# Designing a minibinder for a Variovorax GAF domain

The target is a GAF domain-containing protein from unclassified Variovorax.

Target sequence: MGLPRTLQTLSSILDAEGPSNGLAFLNEGVLHRYSAIYRLSGLTLKNVLLHDKAGKLRPEYLAAIPFDSSYCQFVVRDGQFRTDNSAADTRLRGYSYPSIALSYHSVPILNPSGEIWGTLSHFDTAALPLPDDEFALLKGAAPLLASFLVEP

Starting binder: SKEEELRRALEEAERLFEEAKEAVEDLEDPLYKEVKNSYEMLMMLFEDAMDPGNSPEQFELRFNRFMKILDYMKEVFRKFMEKLRQ

Structure prediction before any mutation:
Amino acid sequence: MGLPRTLQTLSSILDAEGPSNGLAFLNEGVLHRYSAIYRLSGLTLKNVLLHDKAGKLRPEYLAAIPFDSSYCQFVVRDGQFRTDNSAADTRLRGYSYPSIALSYHSVPILNPSGEIWGTLSHFDTAALPLPDDEFALLKGAAPLLASFLVEP
Amino acid sequence: SKEEELRRALEEAERLFEEAKEAVEDLEDPLYKEVKNSYEMLMMLFEDAMDPGNSPEQFELRFNRFMKILDYMKEVFRKFMEKLRQ
């Protein structure tokens, strides 16, 4: 029996244990191997936090990703981006990306002025759905994580 | 089999990466880093594609993604080696 999947529970975890454990809590409720926070820095996404369900060390290629080669560009353009299977997603026809992610569900993290600071995502090399309730939790989590990660 | 094909494809990627490693003079060269990163992506996808828990459909998706990233790695490798000849 797990903790309630609510923003109140997440907020308590963030206060008591920090953002790494908050991200782990978000990941516990989904099938996706990875949950991640990336910061947009110029034209590069730099990894701030990664939770790997398999508990392995982060490979170097996940440390920094070019913005133009990432699905994050659609988060910036559209305010979120979700795909259960990037190989079958017609919105991605004509894009040739060196991305391992078949499943990617992502929301923006905003700075205090309302500009995009980065992204909060669940992703996997498998094609996987994300329940709408878990995506709603992810959307609500972004402002909570912003208060711990984004400098005023 | 597609599993054998995947193993041979990973071996090919390893040979390209080793050749890039032998040739590189500046480890911070952006093309070299992209060859290395592509190889790391392929190693990760290989592990995932070879997971006995895959359904046949999931294996096929991971196999196809592996082959696309291998094509990308080959293109970046070609550009890197071309740059070194200048």

All structures and binding effects described here are computed predictions, not measurements.

## Along the binder's helix 3

Problem: Binder Gln58, in helix 3, rests against target Ala126 and hydrogen-bonds to the Ala127 backbone. Which way does predicted affinity move with Q58Y?

Solution: Sharply downward, with no reliable binding arrangement found. Tyrosine probably cannot reproduce glutamine's backbone bond.

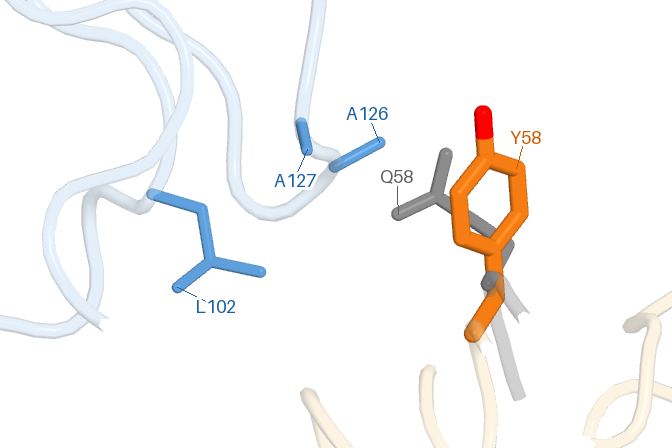
Q58Y near target Leu102, Ala126 and Ala127, with the old side chain gray, the new one orange and target residues blue. Dashes in these pictures mark polar contacts in a single prediction; only those that persist from model to model count as bonds in the text.

Problem: Binder Asn64, in helix 3, has no lasting target contact. Would one expect N64D to bind less well than the template, the best design so far?

Solution: No, better binding is expected, and this candidate becomes the template. Asp64 also stays off the target. Binder Tyr72 gains contact with target Tyr97, but the cause of the improvement is unclear.

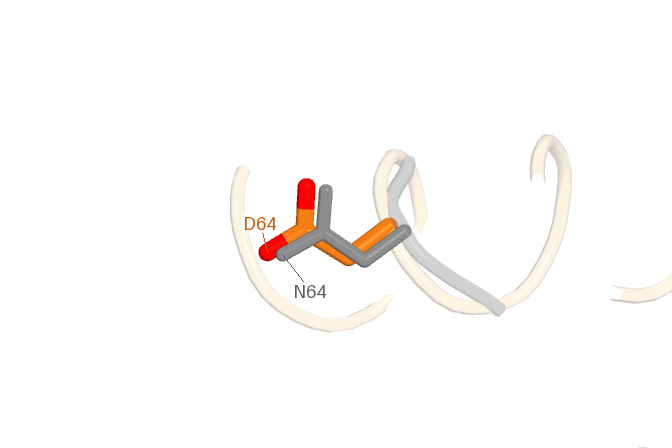
N64D, with no target residue close enough to draw.

Problem: Binder Lys36 (helix 2) forms a salt bridge with target Glu60, and binder Ile69 (helix 3) touches target Pro98 and Ile100. Does K36H/I69T favor or disfavor modelled binding?

Solution: It strongly disfavors it, leaving no dependable complex. Lost charge pairing or reduced nonpolar contact could be responsible.

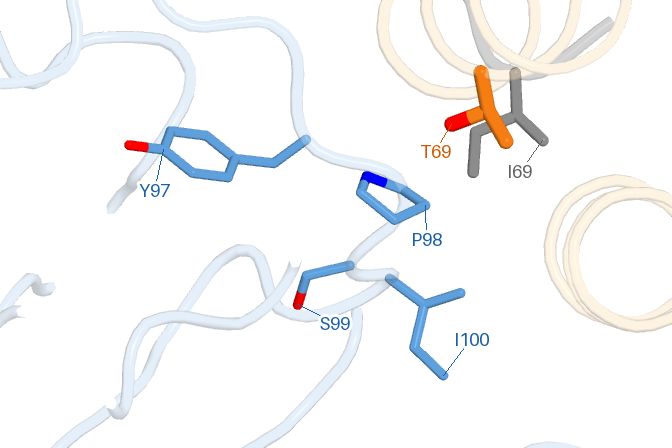
I69T beside target Tyr97, Pro98, Ser99 and Ile100.

Problem: In helix 3, binder Arg65 hydrogen-bonds to target Ser86 and the Ser99 and Ala101 backbones, while Lys83 has no stable contact. Only candidates predicted to improve binding are affordable. Does R65N/K83R qualify?

Solution: It qualifies; predicted binding rises, and both replacements enter the template. Asn65 keeps only the Ser99 bond, Arg83 stays clear of the target, and binder Tyr72 loses target Tyr97. These contacts do not explain the gain, and neither replacement can be credited alone.

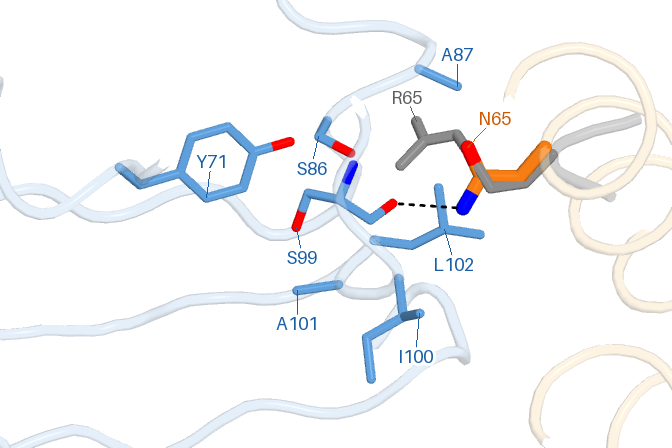
R65N among target Ser86, Ser99, Ile100, Ala101 and Leu102.

## Across the binder's paired helices

Problem: Binder Glu40 (helix 2) lies against target Tyr61 and bonds to its backbone, close to the like-charged target Glu60. Binder Ile69 touches target Pro98 and Ile100. Estimate whether E40I/I69E improves, impairs or maintains binding.

Solution: It likely impairs binding greatly, as no convincing complex emerges. Placing a charge against nonpolar Pro98 and Ile100 is a plausible cost, though Ile40 may contribute.

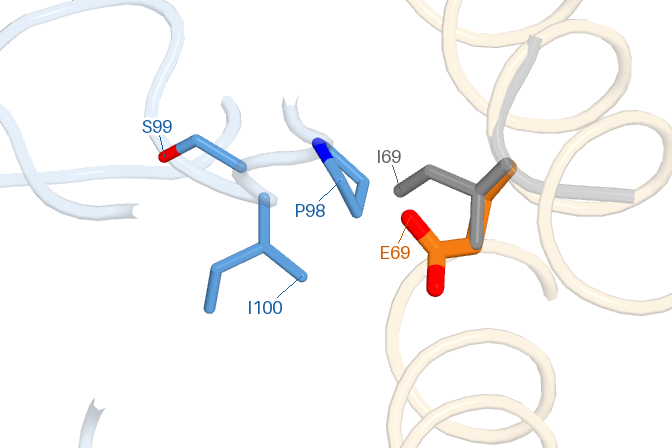
I69E laid onto the earlier design's pose, near target Pro98, Ser99 and Ile100.

Problem: Binder Leu45 (helix 2) nestles against target Ile100 and Thr125, and binder Gln58 meets target Ala126 and Ala127. How would binding shift with L45A/Q58D?

Solution: It is predicted to weaken severely, with the binder's placement uncertain. Alanine may leave a cavity, and aspartate is shorter than glutamine and lacks its hydrogen-bond donor.

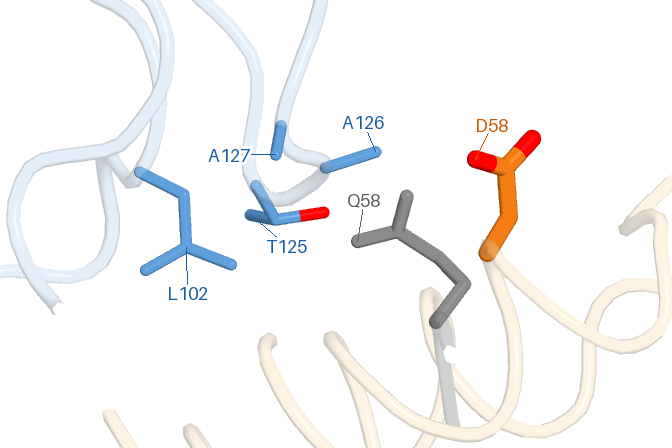
Q58D near target Leu102, Thr125, Ala126 and Ala127.

Problem: Binder Met44 (helix 2) contacts target Tyr34, Tyr61 and Ile100, while binder Leu61 (helix 3) contacts target Leu102. Which way does predicted affinity move with M44F/L61F?

Solution: Far downward, and the complex cannot be placed reliably. Rigid rings may crowd either site or both.

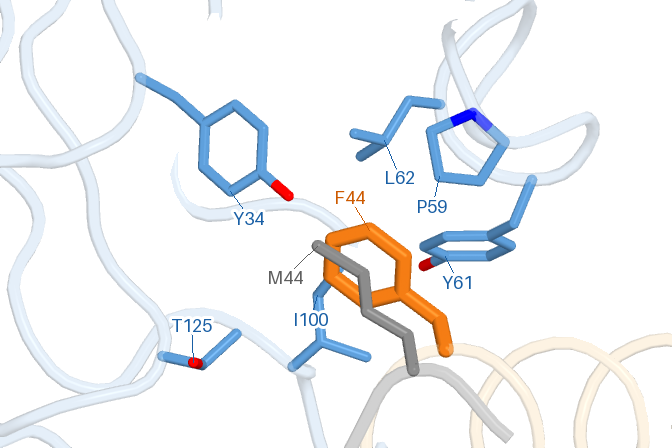
M44F amid target Tyr34, Pro59, Tyr61 and Ile100.

Problem: Binder Arg62 (helix 3) forms a salt bridge with target Asp124, hydrogen-bonds to Thr125 and leans on Ala126. Would one expect R62V to bind less well than the template?

Solution: Yes, much weaker binding is expected. Val62 only grazes target Leu102 and Thr125. Short and nonpolar, it supplies neither the salt bridge nor the hydrogen bond, which probably explains the drop.

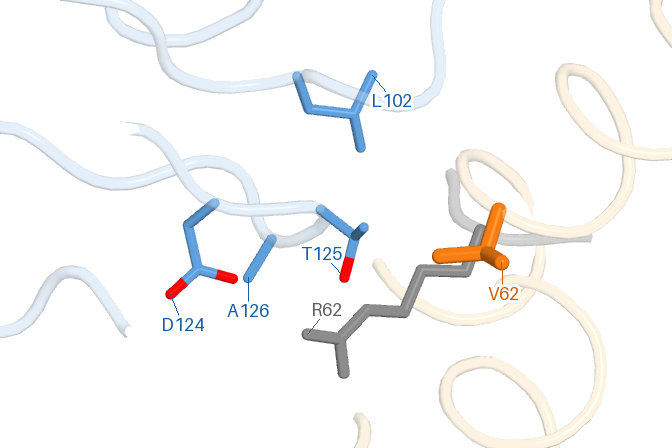
R62V facing target Leu102, Asp124, Thr125 and Ala126.

Problem: In helix 2, binder Glu40 contacts target Tyr61, and binder Asp48 pairs with target Arg33 and hydrogen-bonds to Thr125. Does E40A/D48Y favor or disfavor modelled binding?

Solution: It heavily disfavors it, yielding no trustworthy arrangement. Exchanging Arg33's charge partner for a bulky neutral ring is a likely cause, although this candidate does not isolate it.

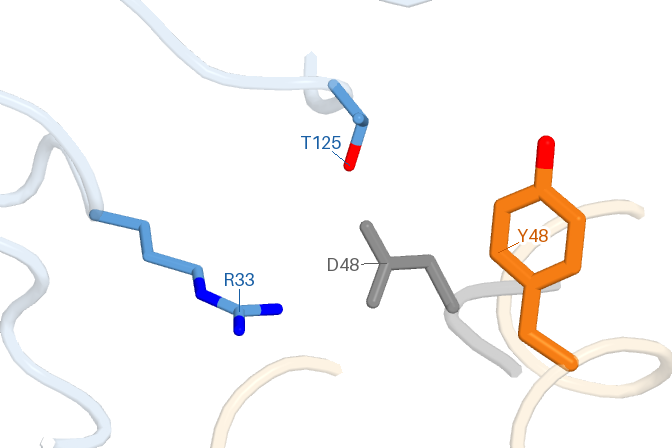
D48Y beside target Arg33 and Thr125.

## Around the target's Ile100, Leu102 and Thr125

Problem: In helix 3, binder Asn65 bonds to the target's Ser99 backbone, and binder Tyr72 rests on target Pro98. Does N65L/Y72E qualify as a predicted improvement?

Solution: It does not; predicted binding falls. Leu65 trades the hydrogen bond for contact with target Ile100 and Leu102, while Glu72 still touches Pro98. Binder Met44 gains target Thr125, but binder Lys36 loses its salt bridge, and binder Glu40 loses its backbone bond and its proximity to target Glu60. The added nonpolar contact apparently cannot offset the lost bonds or ring.

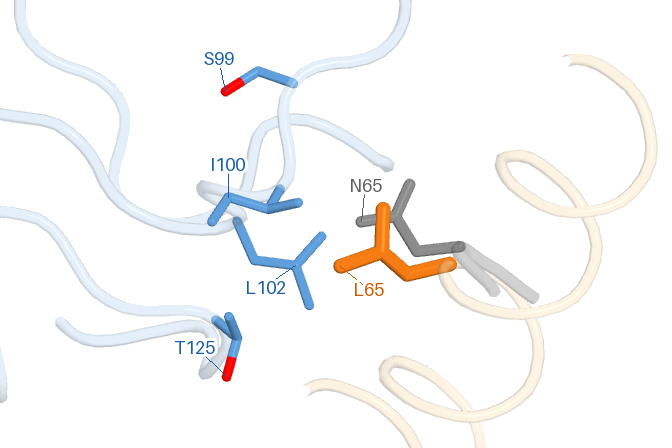
N65L near target Ser99, Ile100, Leu102 and Thr125.

Problem: Binder Leu45 sits against target Ile100 and Thr125. Estimate whether L45H improves, impairs or maintains binding.

Solution: It likely impairs binding badly, with no settled pose. A flat, polar ring seems a poor substitute for leucine against Ile100.

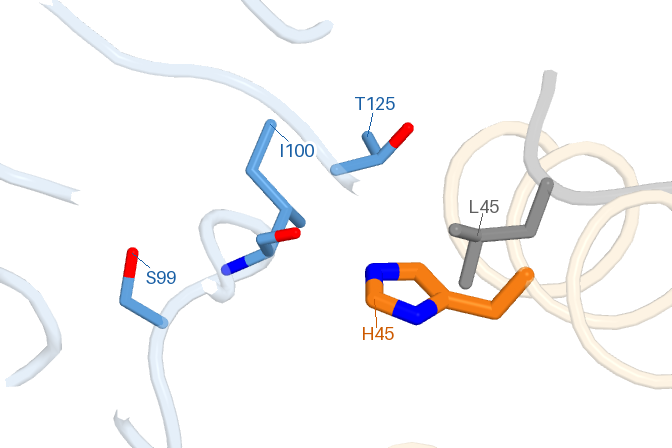
L45H next to target Ser99, Ile100 and Thr125.

Problem: Binder Asp48 engages target Arg33 and Thr125, and binder Gln58 engages target Ala126 and Ala127. How would binding shift with D48Y/Q58S?

Solution: It would probably weaken greatly; the modelled complex is again unreliable. Tyrosine removes the negative charge, and serine may be too short to reach the Ala127 backbone.

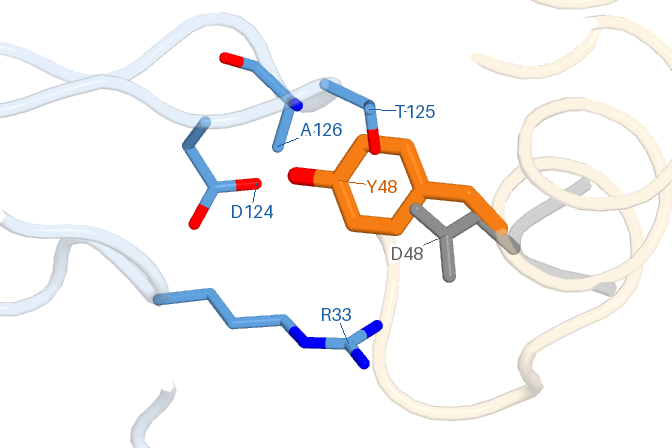
D48Y laid onto the earlier design's pose, near target Arg33, Asp124, Thr125 and Ala126.

Problem: Binder Leu61 touches target Leu102. Which way does predicted affinity move with L61I?

Solution: Steeply downward, without a credible pose. Isoleucine matches leucine in size but branches nearer the backbone, so shape probably matters here.

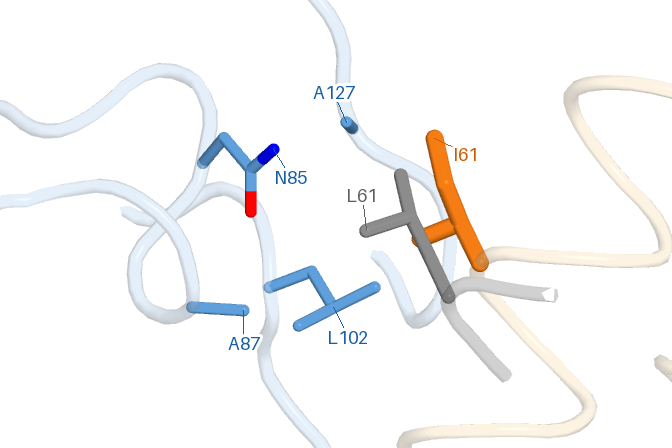
L61I near target Asn85, Ala87, Leu102 and Ala127.

## The binder's helix 2 and the target's Tyr61

Problem: Binder Met44 lies against target Tyr34, Tyr61 and Ile100. Would one expect M44V to bind less well than the template?

Solution: No, stronger binding is expected, and Val44 joins the template. It gives up those contacts and touches target Pro59 instead. A compact side chain may let the helix settle more comfortably.

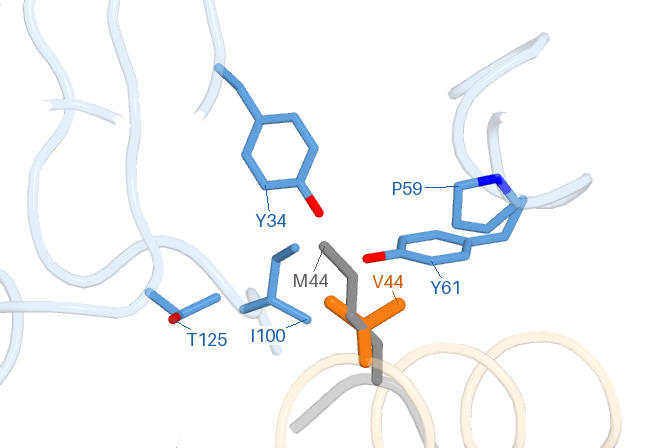
M44V among target Tyr34, Pro59, Tyr61 and Ile100.

Problem: Binder Val44 touches target Pro59, while binder Asn65 bonds to the target's Ser99 backbone and now also touches Leu102. Does V44W/N65K favor or disfavor modelled binding?

Solution: It strongly disfavors it, and no dependable arrangement appears. Tryptophan may overfill the site, as phenylalanine perhaps did, but Lys65 could share responsibility.

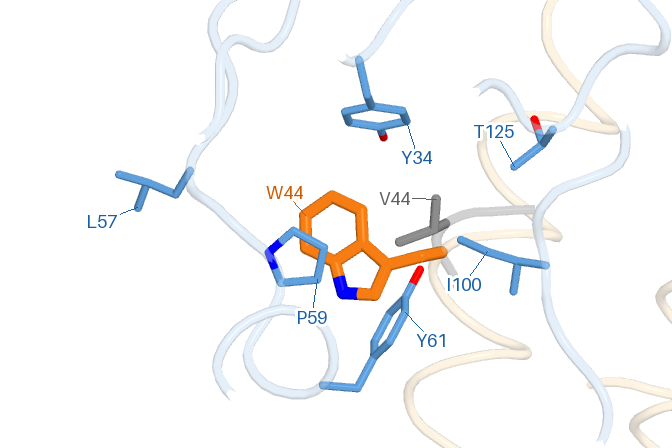
V44W amid target Tyr34, Leu57, Pro59, Tyr61 and Ile100.

Problem: Binder Met41 (helix 2) contacts target Tyr61, Pro98 and Ile100. Does M41V qualify as a predicted improvement?

Solution: It does not; predicted binding drops sharply and the pose becomes uncertain. Valine probably lacks the reach to span these residues.

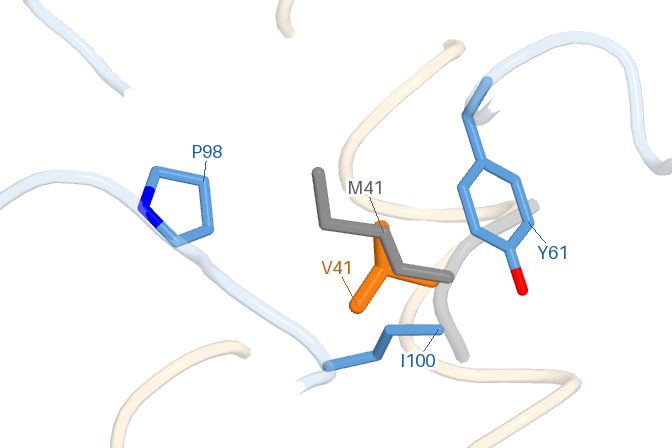
M41V facing target Tyr61, Pro98 and Ile100.

Problem: Binder Val44 touches target Pro59, and binder Asn54, in a loop, makes no lasting contact. Estimate whether V44T/N54T improves, impairs or maintains binding.

Solution: It likely improves binding, and both replacements enter the template. Thr44 hydrogen-bonds to target Tyr61, Thr54 stays off the target, and binder Glu40 shifts its backbone bond from target Tyr61 to Glu60. A hydroxyl on a valine-sized side chain plausibly helps, though Thr54 may also contribute.

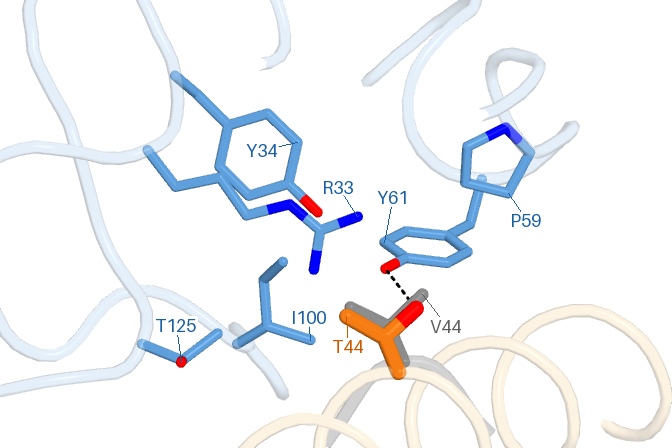
V44T among target Tyr34, Pro59, Tyr61 and Ile100.

Problem: Binder Glu40 bonds to the target's Glu60 backbone and rests on Tyr61. How would binding shift with E40A?

Solution: It would probably hardly shift, so the template stays. Ala40 loses the bond but still touches Tyr61. Glutamate thus seems dispensable here, which points toward D48Y as the main cost in E40A/D48Y.

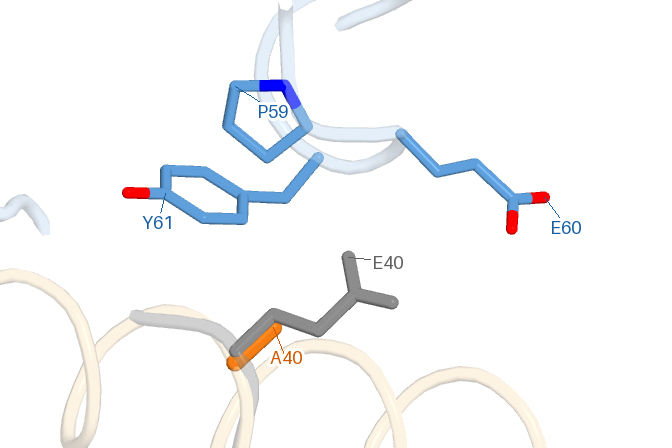
E40A beside target Pro59, Glu60 and Tyr61.

## The whole interface

The best design carries M44T/N54T/N64D/R65N/K83R and is predicted to bind far better than the starting binder, with a confidently modelled interface.

Final binder: SKEEELRRALEEAERLFEEAKEAVEDLEDPLYKEVKNSYEMLMTLFEDAMDPGTSPEQFELRFDNFMKILDYMKEVFRKFMERLRQ

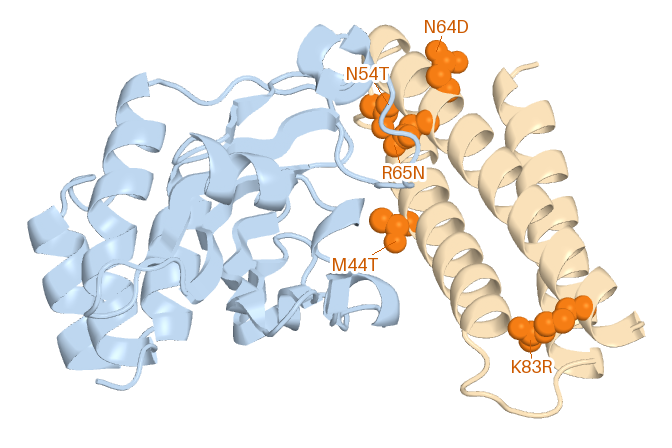
The final complex, with the target pale blue, the binder pale orange and side chains that differ from the start as orange spheres.

The predictions favor a nonpolar center with precise shapes: binder Met41 reaching target Tyr61 and Ile100, Leu45 against Ile100 and Thr125, and Leu61 against Leu102. Position 44 does best with a compact side chain, either valine or a threonine that can bond to target Tyr61.

Around that center, they favor binder Arg62 paired with target Asp124 and Gln58 reaching the Ala127 backbone. Paired replacements give less direct support for binder Asp48 opposite target Arg33, Asn65 at the Ser99 backbone, and Ile69 and Tyr72 on Pro98. Binder Glu47 pairs with target Lys56 and binder Asn37 touches target Tyr61, but neither is tested. Position 40 tolerates alanine.

The predictions argue against shortening binder residues 41 or 62, a polar ring at 45, isoleucine at 61, tyrosine at 58 and, less certainly, aromatic bulk at 44 or 48 and polar side chains at 69.